# A minibinder at the surface of an AraC family ligand binding domain

An isoleucine sat on a loop of our target, a branched, oily side chain with charged residues for neighbours. The target was an AraC family ligand binding domain-containing protein from Paenibacillus, and facing it was a helical minibinder of 80 residues. Every structure and effect described here came from a structural model, so each is a plausible prediction that no measurement has verified.

Target sequence: MIHLELKSKDNDEIGLEGMIFKLRGAEQIRHGHIFRTQPRLTISHVLLAVKSGEGRITIEGEQHSLSPDSVFVCKPGQTYGLETTSADYLELYLFRFDIFSETNRSRKRMQMVMEGELHTDKGRIAVPSTVQTAERCEAVYSYWKGDSGLERFRSSLVFQELLYYILGGMDQSFL

Starting binder: DVRKLVLKMAKAVLSGDEKKTKKAAKELVKAAKEAIKGNKAWVKDIEETFKRVVGAEFSQEPYLDFLEKIANYYAQYQAQ

In silico complex, binder last:
Amino acid sequence: MIHLELKSKDNDEIGLEGMIFKLRGAEQIRHGHIFRTQPRLTISHVLLAVKSGEGRITIEGEQHSLSPDSVFVCKPGQTYGLETTSADYLELYLFRFDIFSETNRSRKRMQMVMEGELHTDKGRIAVPSTVQTAERCEAVYSYWKGDSGLERFRSSLVFQELLYYILGGMDQSFL
Amino acid sequence: DVRKLVLKMAKAVLSGDEKKTKKAAKELVKAAKEAIKGNKAWVKDIEETFKRVVGAEFSQEPYLDFLEKIANYYAQYQAQ
């Protein structure tokens, strides 16, 4: 059984309820026949979800298969690259987000600081349903691309609902 | 190292603290220029961008754009 735990840099263990996941960007990317991106060093968390097609992701030198049955999360400071070797295309969603957690230091008010990481099996999270995951990703993307502050606000809400869906599927494991 | 300073600057920018951001940016620029010194064009671009960003009125987005530029130069340099 895989536990998803969030930890602050002060080694305090903070549950998900003490965290805020702030969406910073949302993209829908389509790569054509046979491609390889330049490596990118992330400054935020990056969630990658395949809408259609197949490919490979390299995270810190380790290569993994990309397909609609899972999402990948890169932590800040990790380098990742994307590629495909098929004649088909790879279409994916990319969400950048930061994790803010409460910290309570002696004699100070509770503060929200940018700390915390999702602990995953080498970045991979198996999805409960490829169809529902893709629909939820599309909703996040669509609200993010809206031109109002209210739509942008809602994109963050539905992004956290996407995380709930993906993480909740893991909790339903028989193992 | 450069990865550690990238993350330090990111944290400073997102906190909105101008003084911490400028200090972290200066530290990162120094380390990054040394780490990629074999590419003089990229070093020059970093220097020129730093002057432009620091000389302007403080806002978060130009610093985040600059930080991403440095991080990607570093990652690409390390891969070759």
């Amino acid at each position: 059984m895989i536990h998803l735990e969030l930890k602050s840099k002060d080694n305090d263990e903070i549950g998900l309820e003490g965290m805020i996941f702030k969406l910073r960007g949302a993209e829908q990317i389509r790569h054509g026949h046979i491609f390889r991106t330049q490596p990118r060093l992330t400054i935020s968390h990056v969630l990658l979800a395949v809408k259609s097609g197949e490919g490979r992701i390299t995270i810190e030198g380790e290569q993994h298969s990309l397909s609609p049955d899972s999402v990948f999360v890169c932590k800040p400071g990790q380098t990742y690259g994307l590629e495909t070797t098929s004649a088909d295309y790879l279409e994916l969603y990319l969400f950048r987000f930061d994790i803010f957690s409460e910290t309570n230091r002696s004699r100070k008010r509770m503060q929200m600081v940018m700390e915390g990481e999702l602990h995953t099996d080498k970045g991979r999270i198996a999805v409960p349903s490829t169809v529902q995951t893709a629909e939820r990703c599309e909703a996040v993307y669509s609200y993010w691309k809206g031109d109002s502050g209210l739509e942008r606000f809602r994109s963050s809400l539905v992004f956290q609902e996407l995380l709930y869906y993906i993480l909740g599927g893991m909790d339903q494991s028989f193992l | 190292d450069v990865r550690k300073l990238v993350l330090k600057m990111a944290k400073a920018v997102l906190s909105g603290d101008e003084k911490k951001t400028k200090k972290a940016a200066k530290e990162l620029v120094k380390a990054a220029k040394e780490a990629i010194k074999g590419n003089k064009a990229w070093v020059k671009d970093i220097e020129e961008t730093f002057k432009r960003v620091v000389g302007a009125e403080f806002s978060q987005e130009p610093y985040l754009d600059f930080l991403e530029k440095i991080a990607n130069y570093y990652a690409q340099y390390q891969a070759q």

That isoleucine was target Ile43. From the binder's fourth helix, Leu67 rested against it, Ala71 met target Leu41, and Ala75 and Gln76 lay along the loop carrying target Gln38 and Pro39. From the first helix, Arg3 paired with target Glu60, Leu7 covered target Pro76 and Gly77, and Lys11 and Leu14 leaned on target Met114.

In each round, a script made substitutions in the best design so far, which I will call the reference.

## The fourth helix and its neighbours

Round 1 tried Val6Ile + Lys11Ile + Ala71Asp, and what this did to predicted binding was reduce it greatly. Binder Val6 had grazed target Leu41 and Ile43, Lys11 had lain against target Met114, and Ala71 against Leu41. Afterwards, the binder could not be placed reliably. A carboxylate pressed against leucine would lose water without gaining a partner, which may explain the result, although the substitutions were not separated. The starting design remained the reference.

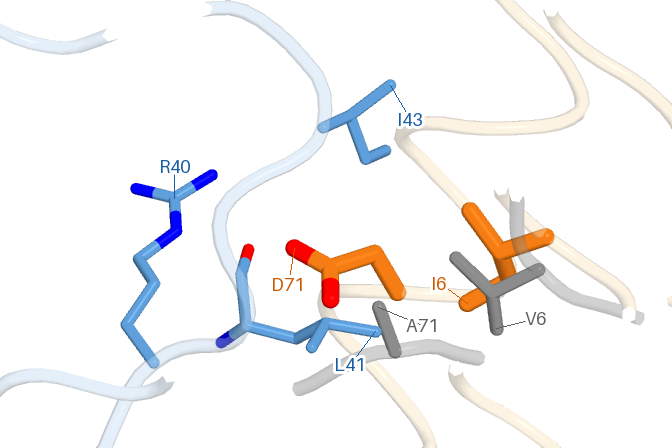
Ala71Asp and Val6Ile near target Arg40, Leu41 and Ile43, with old side chains in gray, new ones in orange and target residues in blue. Here and below, any dashes link polar atoms that lie close in one sampled model; some don't hold up in repeat predictions, and the text doesn't count them.

In round 2, the model suggested that Gln76Asp left affinity far lower than before. The binder's glutamine had rested on target Gln38 and Pro39, whereas the variant had no dependable placement. Aspartate is shorter and charged, and perhaps could not cover that loop as a longer, neutral side chain did.

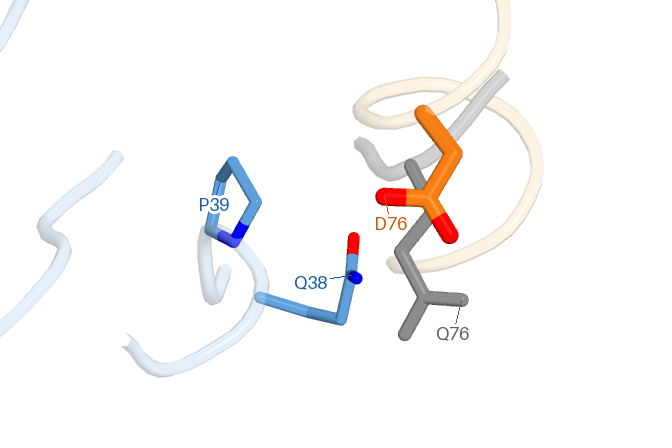
Gln76Asp beside target Gln38 and Pro39.

Round 3, Asn72Asp, made the binder bind about the same, according to the prediction. The asparagine had only brushed target Pro39, Arg40 and Leu41, while the aspartate settled against Arg40 and formed a salt bridge. An exposed ion pair competes with water and may earn little overall. The substitution was not kept.

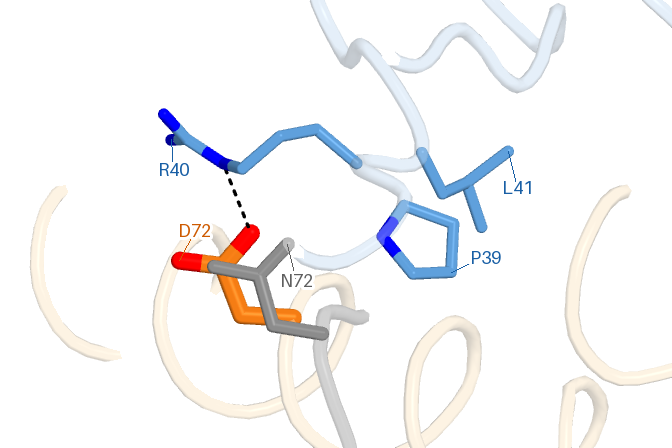
Asn72Asp with target Pro39, Arg40 and Leu41.

For round 4, Leu7Tyr + Lys11Phe + Leu67Tyr, the computed result was much weaker binding. Binder Leu7 had met target Pro76 and Gly77, Lys11 target Met114, and Leu67 target Ile43. With aromatic rings at all these positions, no convincing complex emerged. The added bulk may have held the helices away from the surface, but I could not blame any particular ring.

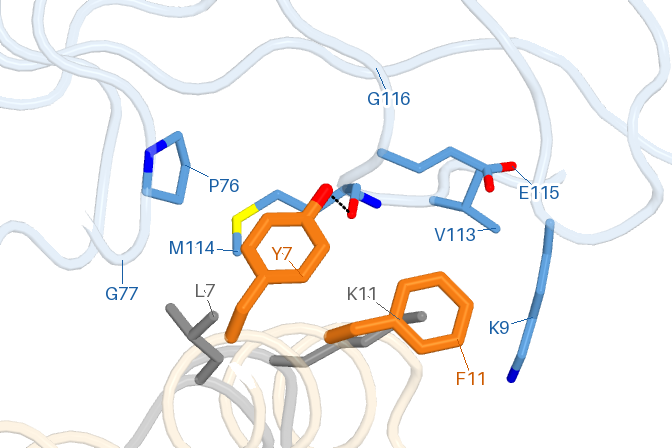
Leu7Tyr and Lys11Phe near target Pro76, Gly77 and Met114.

Round 5 brought Ala75Asp, and the direction of predicted binding was steeply downward. The binder's alanine had sat against target Pro39, and with aspartate the binding arrangement became uncertain. A methyl group suits the nonpolar ring of proline, and a charge probably fitted that close contact poorly.

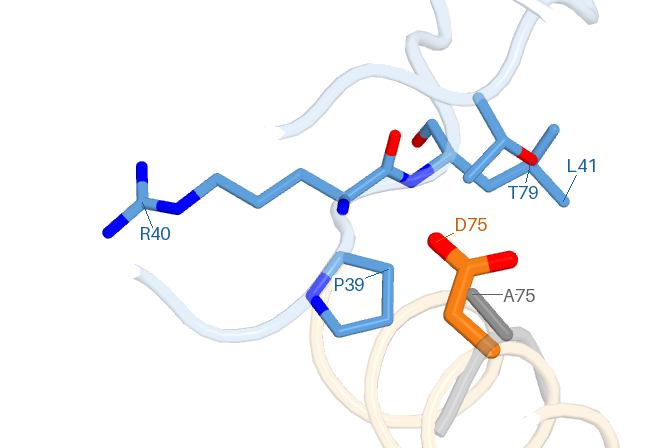
Ala75Asp laid onto the earlier design's pose, near target Pro39, Arg40, Leu41 and Thr79.

## The first helix, from target Glu60 to Met114

Round 6, Ala10Glu, amounted to a large predicted setback. Binder Ala10 had made only glancing contact with target Ile43 and Met114, and the variant gave no trustworthy contacts to inspect. One possibility was that the long glutamate carried its negative charge too near target Asp98.

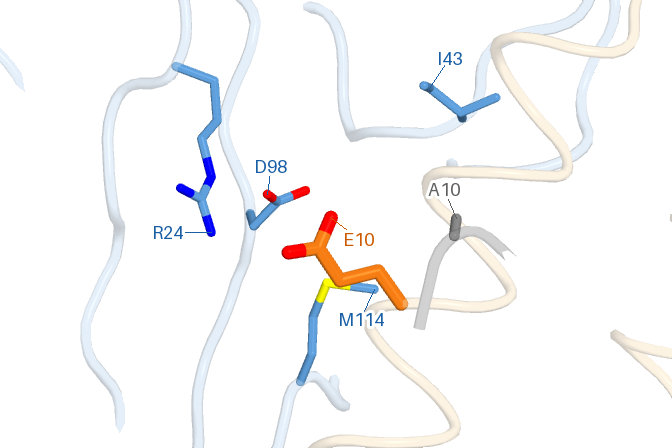
Ala10Glu superimposed on the earlier design's pose, with target Arg24, Ile43, Asp98 and Met114.

In round 7, the effect of Arg3Tyr + Leu14Gln + Gln76Phe was to reduce modelled binding sharply. Binder Arg3 had formed a salt bridge with target Glu60 and a hydrogen bond to the backbone of target Gly77. Binder Leu14 had touched target Met114, and binder Gln76 the target's Gln38 and Pro39. The variant found no clear position on the target. Losing the positive charge was one plausible cause, and making position 14 polar was another.

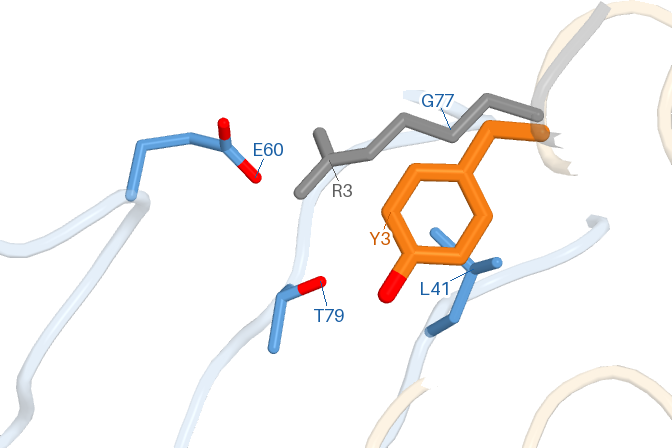
Arg3Tyr laid onto the earlier design's pose, among target Leu41, Glu60, Gly77 and Thr79.

For round 8, the model indicated that Arg3Met alone left affinity far below that of the reference. Methionine is long and flexible, but it could replace neither the salt bridge to target Glu60 nor the hydrogen bond to target Gly77, and the complex was no longer predicted with confidence. This suggested that the arginine's charged tip mattered.

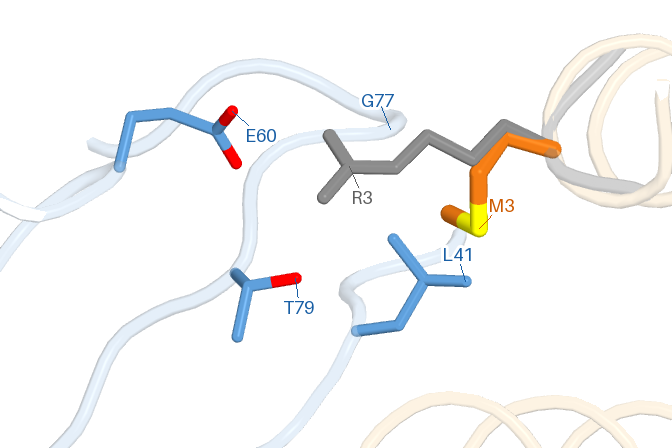
Arg3Met overlaid on the earlier design's pose, with target Leu41, Glu60, Gly77 and Thr79.

Round 9, Arg3Lys, was predicted to make the binder bind better. Lysine kept the salt bridge to target Glu60, gave up the hydrogen bond to target Gly77, and lay against target Leu41. Elsewhere, binder Gln76 lost touch with target Pro39. Taken with the methionine and tyrosine variants, this implied that position 3 needed a positive charge, and that the slimmer lysine perhaps fitted more comfortably. This design became the reference.

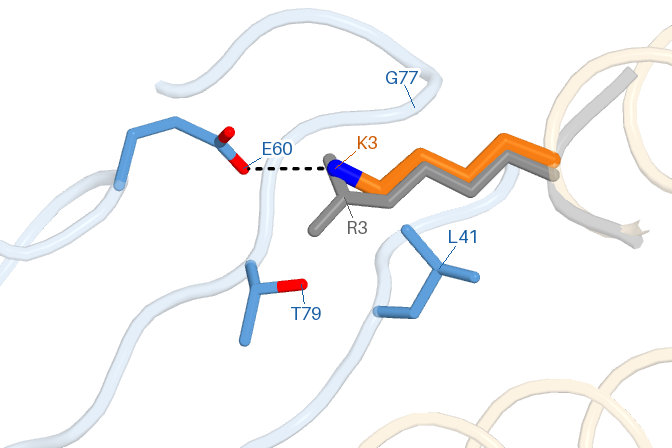
Arg3Lys among target Leu41, Glu60, Gly77 and Thr79.

The computation for round 10, Ala10Asp + Leu14Ile + Gln76Tyr, gave essentially unaltered binding. Where alanine had hardly reached the target, binder Asp10 contacted Ile43 and formed a salt bridge with target Arg24, but also sat near the like charge of target Asp98. Binder Ile14 kept the leucine's contact with target Met114 and lost that with Phe100. Binder Tyr76 covered target Pro39 as well as Gln38, and binder Val6 and Ala71 gained nonpolar contacts.

Gains and losses may have cancelled. Evidently an acid could be tolerated at position 10, whether because aspartate is shorter than glutamate or because the accompanying substitutions compensated. None of them was carried forward.

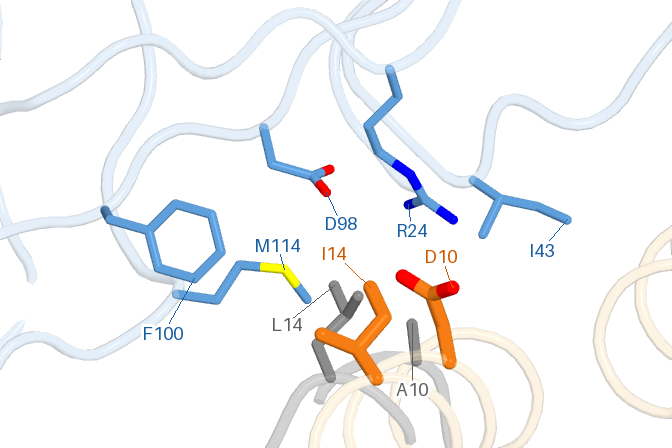
Leu14Ile and Ala10Asp with target Arg24, Ile43, Asp98, Phe100 and Met114.

With Ala10Lys in round 11, predicted binding moved strongly upward. In place of alanine's faint contacts, the lysine stretched along target Ile43 and Met114, hydrogen-bonded to the Ile43 backbone and to target Ser44, and formed a salt bridge with target Asp98. Binder Gln76 also regained target Pro39.

Lysine is a hydrocarbon stalk with a charged tip, and this site seemed to have a use for both. The acid that might have repelled glutamate or aspartate now served as a partner. Ala10Lys joined Arg3Lys in the reference.

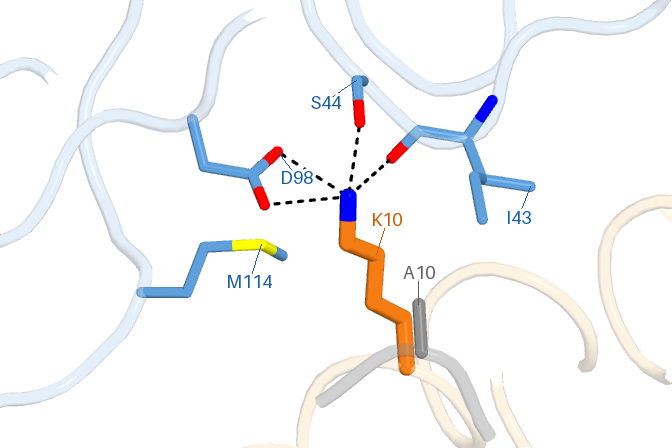
Ala10Lys beside target Ile43, Ser44, Asp98 and Met114.

## Around target Ile43, Arg96 and Phe100

Round 12, Pro62Lys + Leu67Phe + Glu68Asp, came out as a predicted improvement. Binder Glu68 had only skimmed target Ile43 and Arg96, whereas the shorter aspartate nestled against Ile43 and made a salt bridge with Arg96. Binder Phe67 touched Ile43 less than leucine had, and position 62 had no lasting target contact before or after. Elsewhere, binder Lys3 gained contact and a backbone hydrogen bond with target Gly77, binder Val6 closed on Ile43, and binder Ala75 left target Arg40.

The salt bridge was a tempting explanation, but removing a proline can also change a helix, and the credit could not be divided. All three substitutions entered the reference.

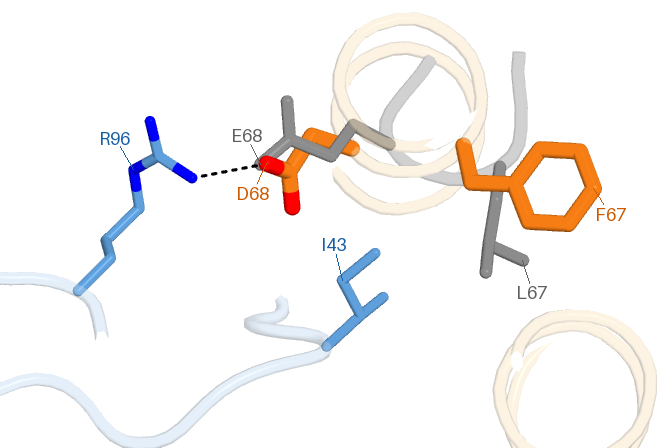
Glu68Asp and Leu67Phe near target Ile43 and Arg96.

What Leu14Met did in round 13 was cut predicted binding severely. In this reference, binder Leu14 rested on target Phe100, and methionine went to target Met114 instead. Binder Asn72 lost a hydrogen bond to the backbone of target Leu41, although binder Leu7 gained contact with target Gly77 and binder Asp68 a salt bridge with target Arg40. The branched leucine may have seated the helix better than flexible methionine. Losing Phe100 was unlikely to be the whole story, since isoleucine had also lost it in the neutral round 10.

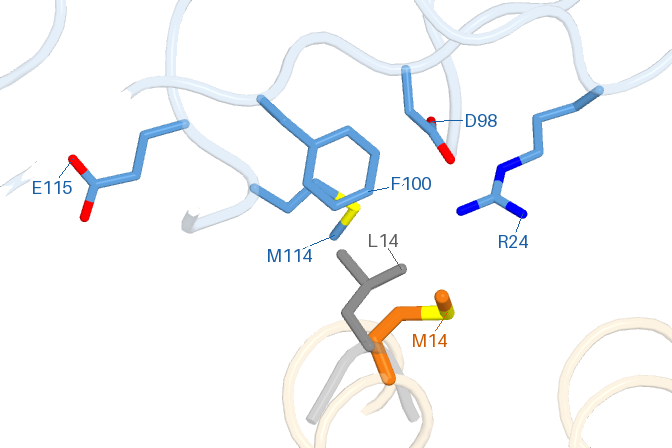
Leu14Met with target Phe100, Met114 and neighbouring residues.

In round 14, the model suggested that Phe67Met left affinity lower than before. Methionine actually made fuller contact with target Ile43 than the ring had, and binder Asp68 and Ala75 picked up target Arg40. However, binder Lys3 lost its hold on target Gly77, and binder Leu7 came away from Ile43. Phenylalanine may therefore have helped indirectly, by supporting the position of the first helix, and it stayed.

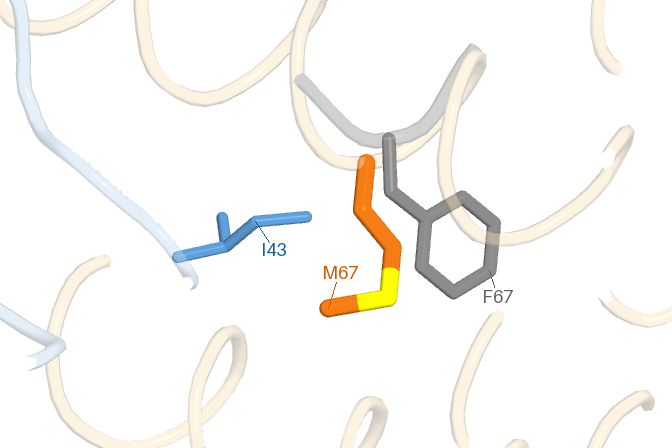
Phe67Met beside target Ile43.

Round 15, Asp68Val, made the binder bind far worse in the model. Valine preserved the contact with target Ile43, but the salt bridge to target Arg96 disappeared, and new contacts from binder Ala75 to target Pro39 and Arg40 did not compensate. Because this substitution came alone, it supported the idea that a well-placed charge at position 68 was valuable.

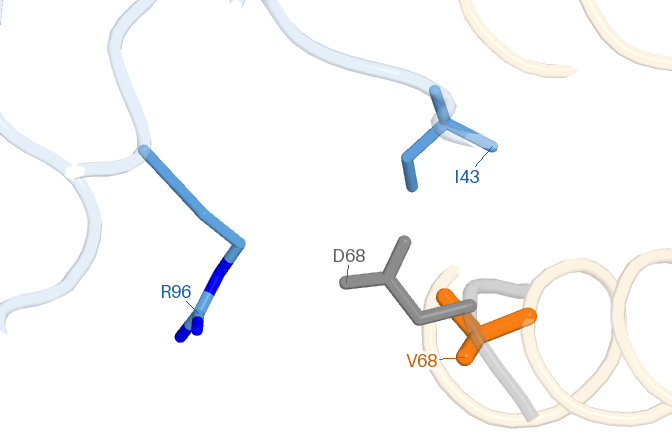
Asp68Val with target Ile43 and Arg96.

## Along the edges of the fourth helix

For Leu64Phe in round 16, the computed outcome was much weaker binding. Leucine and phenylalanine alike scarcely reached target Arg24 and Ile43. Binder Leu7 traded Ile43 for target Gly77, and binder Ala75 gained target Arg40. These small shifts did not explain so large a loss.

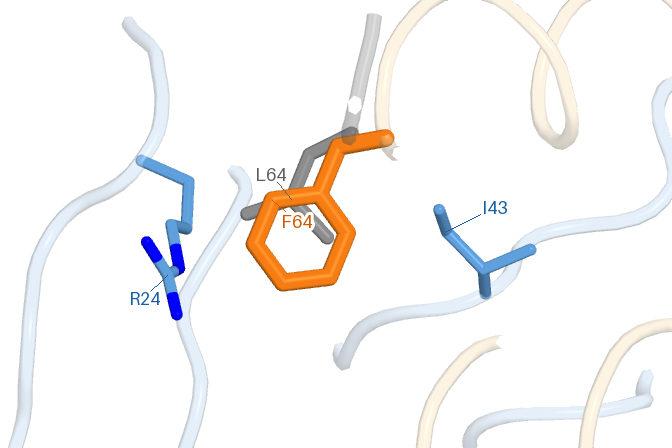
Leu64Phe near target Arg24 and Ile43.

Round 17 combined Asp65Ser + Tyr74Trp + Ala75Gly, and predicted binding headed sharply downward. Serine lost the aspartate's slight contact with target Arg96. Tryptophan leaned on target Leu41, which tyrosine had merely grazed, while glycine gave up alanine's contact with Leu41 and only brushed target Pro39. Binder Asn72 also lost its hydrogen bond to the Leu41 backbone. Glycine may have loosened the helix, though its effect was not isolated. The reference stood.

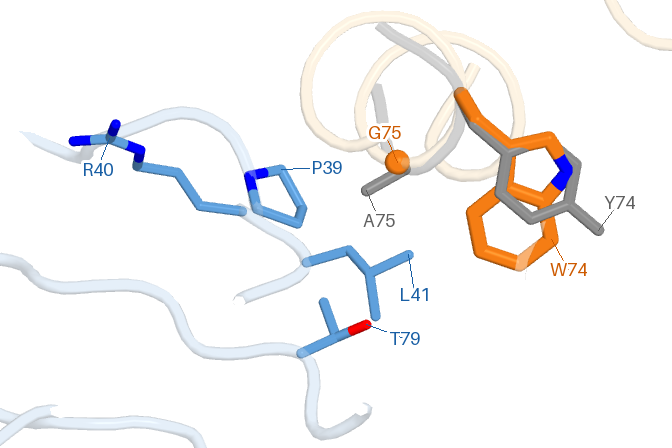
Ala75Gly and Tyr74Trp with target Pro39, Arg40, Leu41 and Thr79.

## The interface as a whole

The best design was the one from round 12, carrying Arg3Lys + Ala10Lys + Pro62Lys + Leu67Phe + Glu68Asp. It was predicted to bind far better than the starting design, and its interface was modelled with confidence.

Final binder: DVKKLVLKMKKAVLSGDEKKTKKAAKELVKAAKEAIKGNKAWVKDIEETFKRVVGAEFSQEKYLDFFDKIANYYAQYQAQ

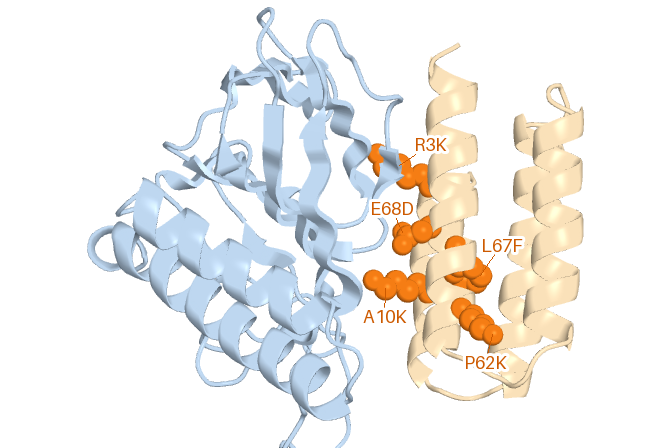
The whole final complex, with the target in pale blue, the binder in pale orange and side chains that differ from the start as orange spheres.

So what did this target want? The predictions favored a nonpolar centre, with binder Val6 and Leu7 on target Ile43 and the small Ala71 and Ala75 on target Leu41. Around it they favored matched charges of suitable length: binder Lys3 for target Glu60, Lys10 for target Asp98, and Asp68 for target Arg96. Each of these also lay against Leu41 or Ile43. Binder Leu14 on target Phe100, Asn72 at the target's Leu41 backbone, and a neutral Gln76 over target Gln38 and Pro39 completed the surface.

In the binder, the predictions argued against removing the charge at position 3 or 68, and against glutamate at 10 or aspartate at 75 or 76. They also preferred leucine to methionine at 14, leucine to phenylalanine at 64, and phenylalanine to methionine at 67, so the shape of a nonpolar side chain appeared to matter even where it hardly met the target.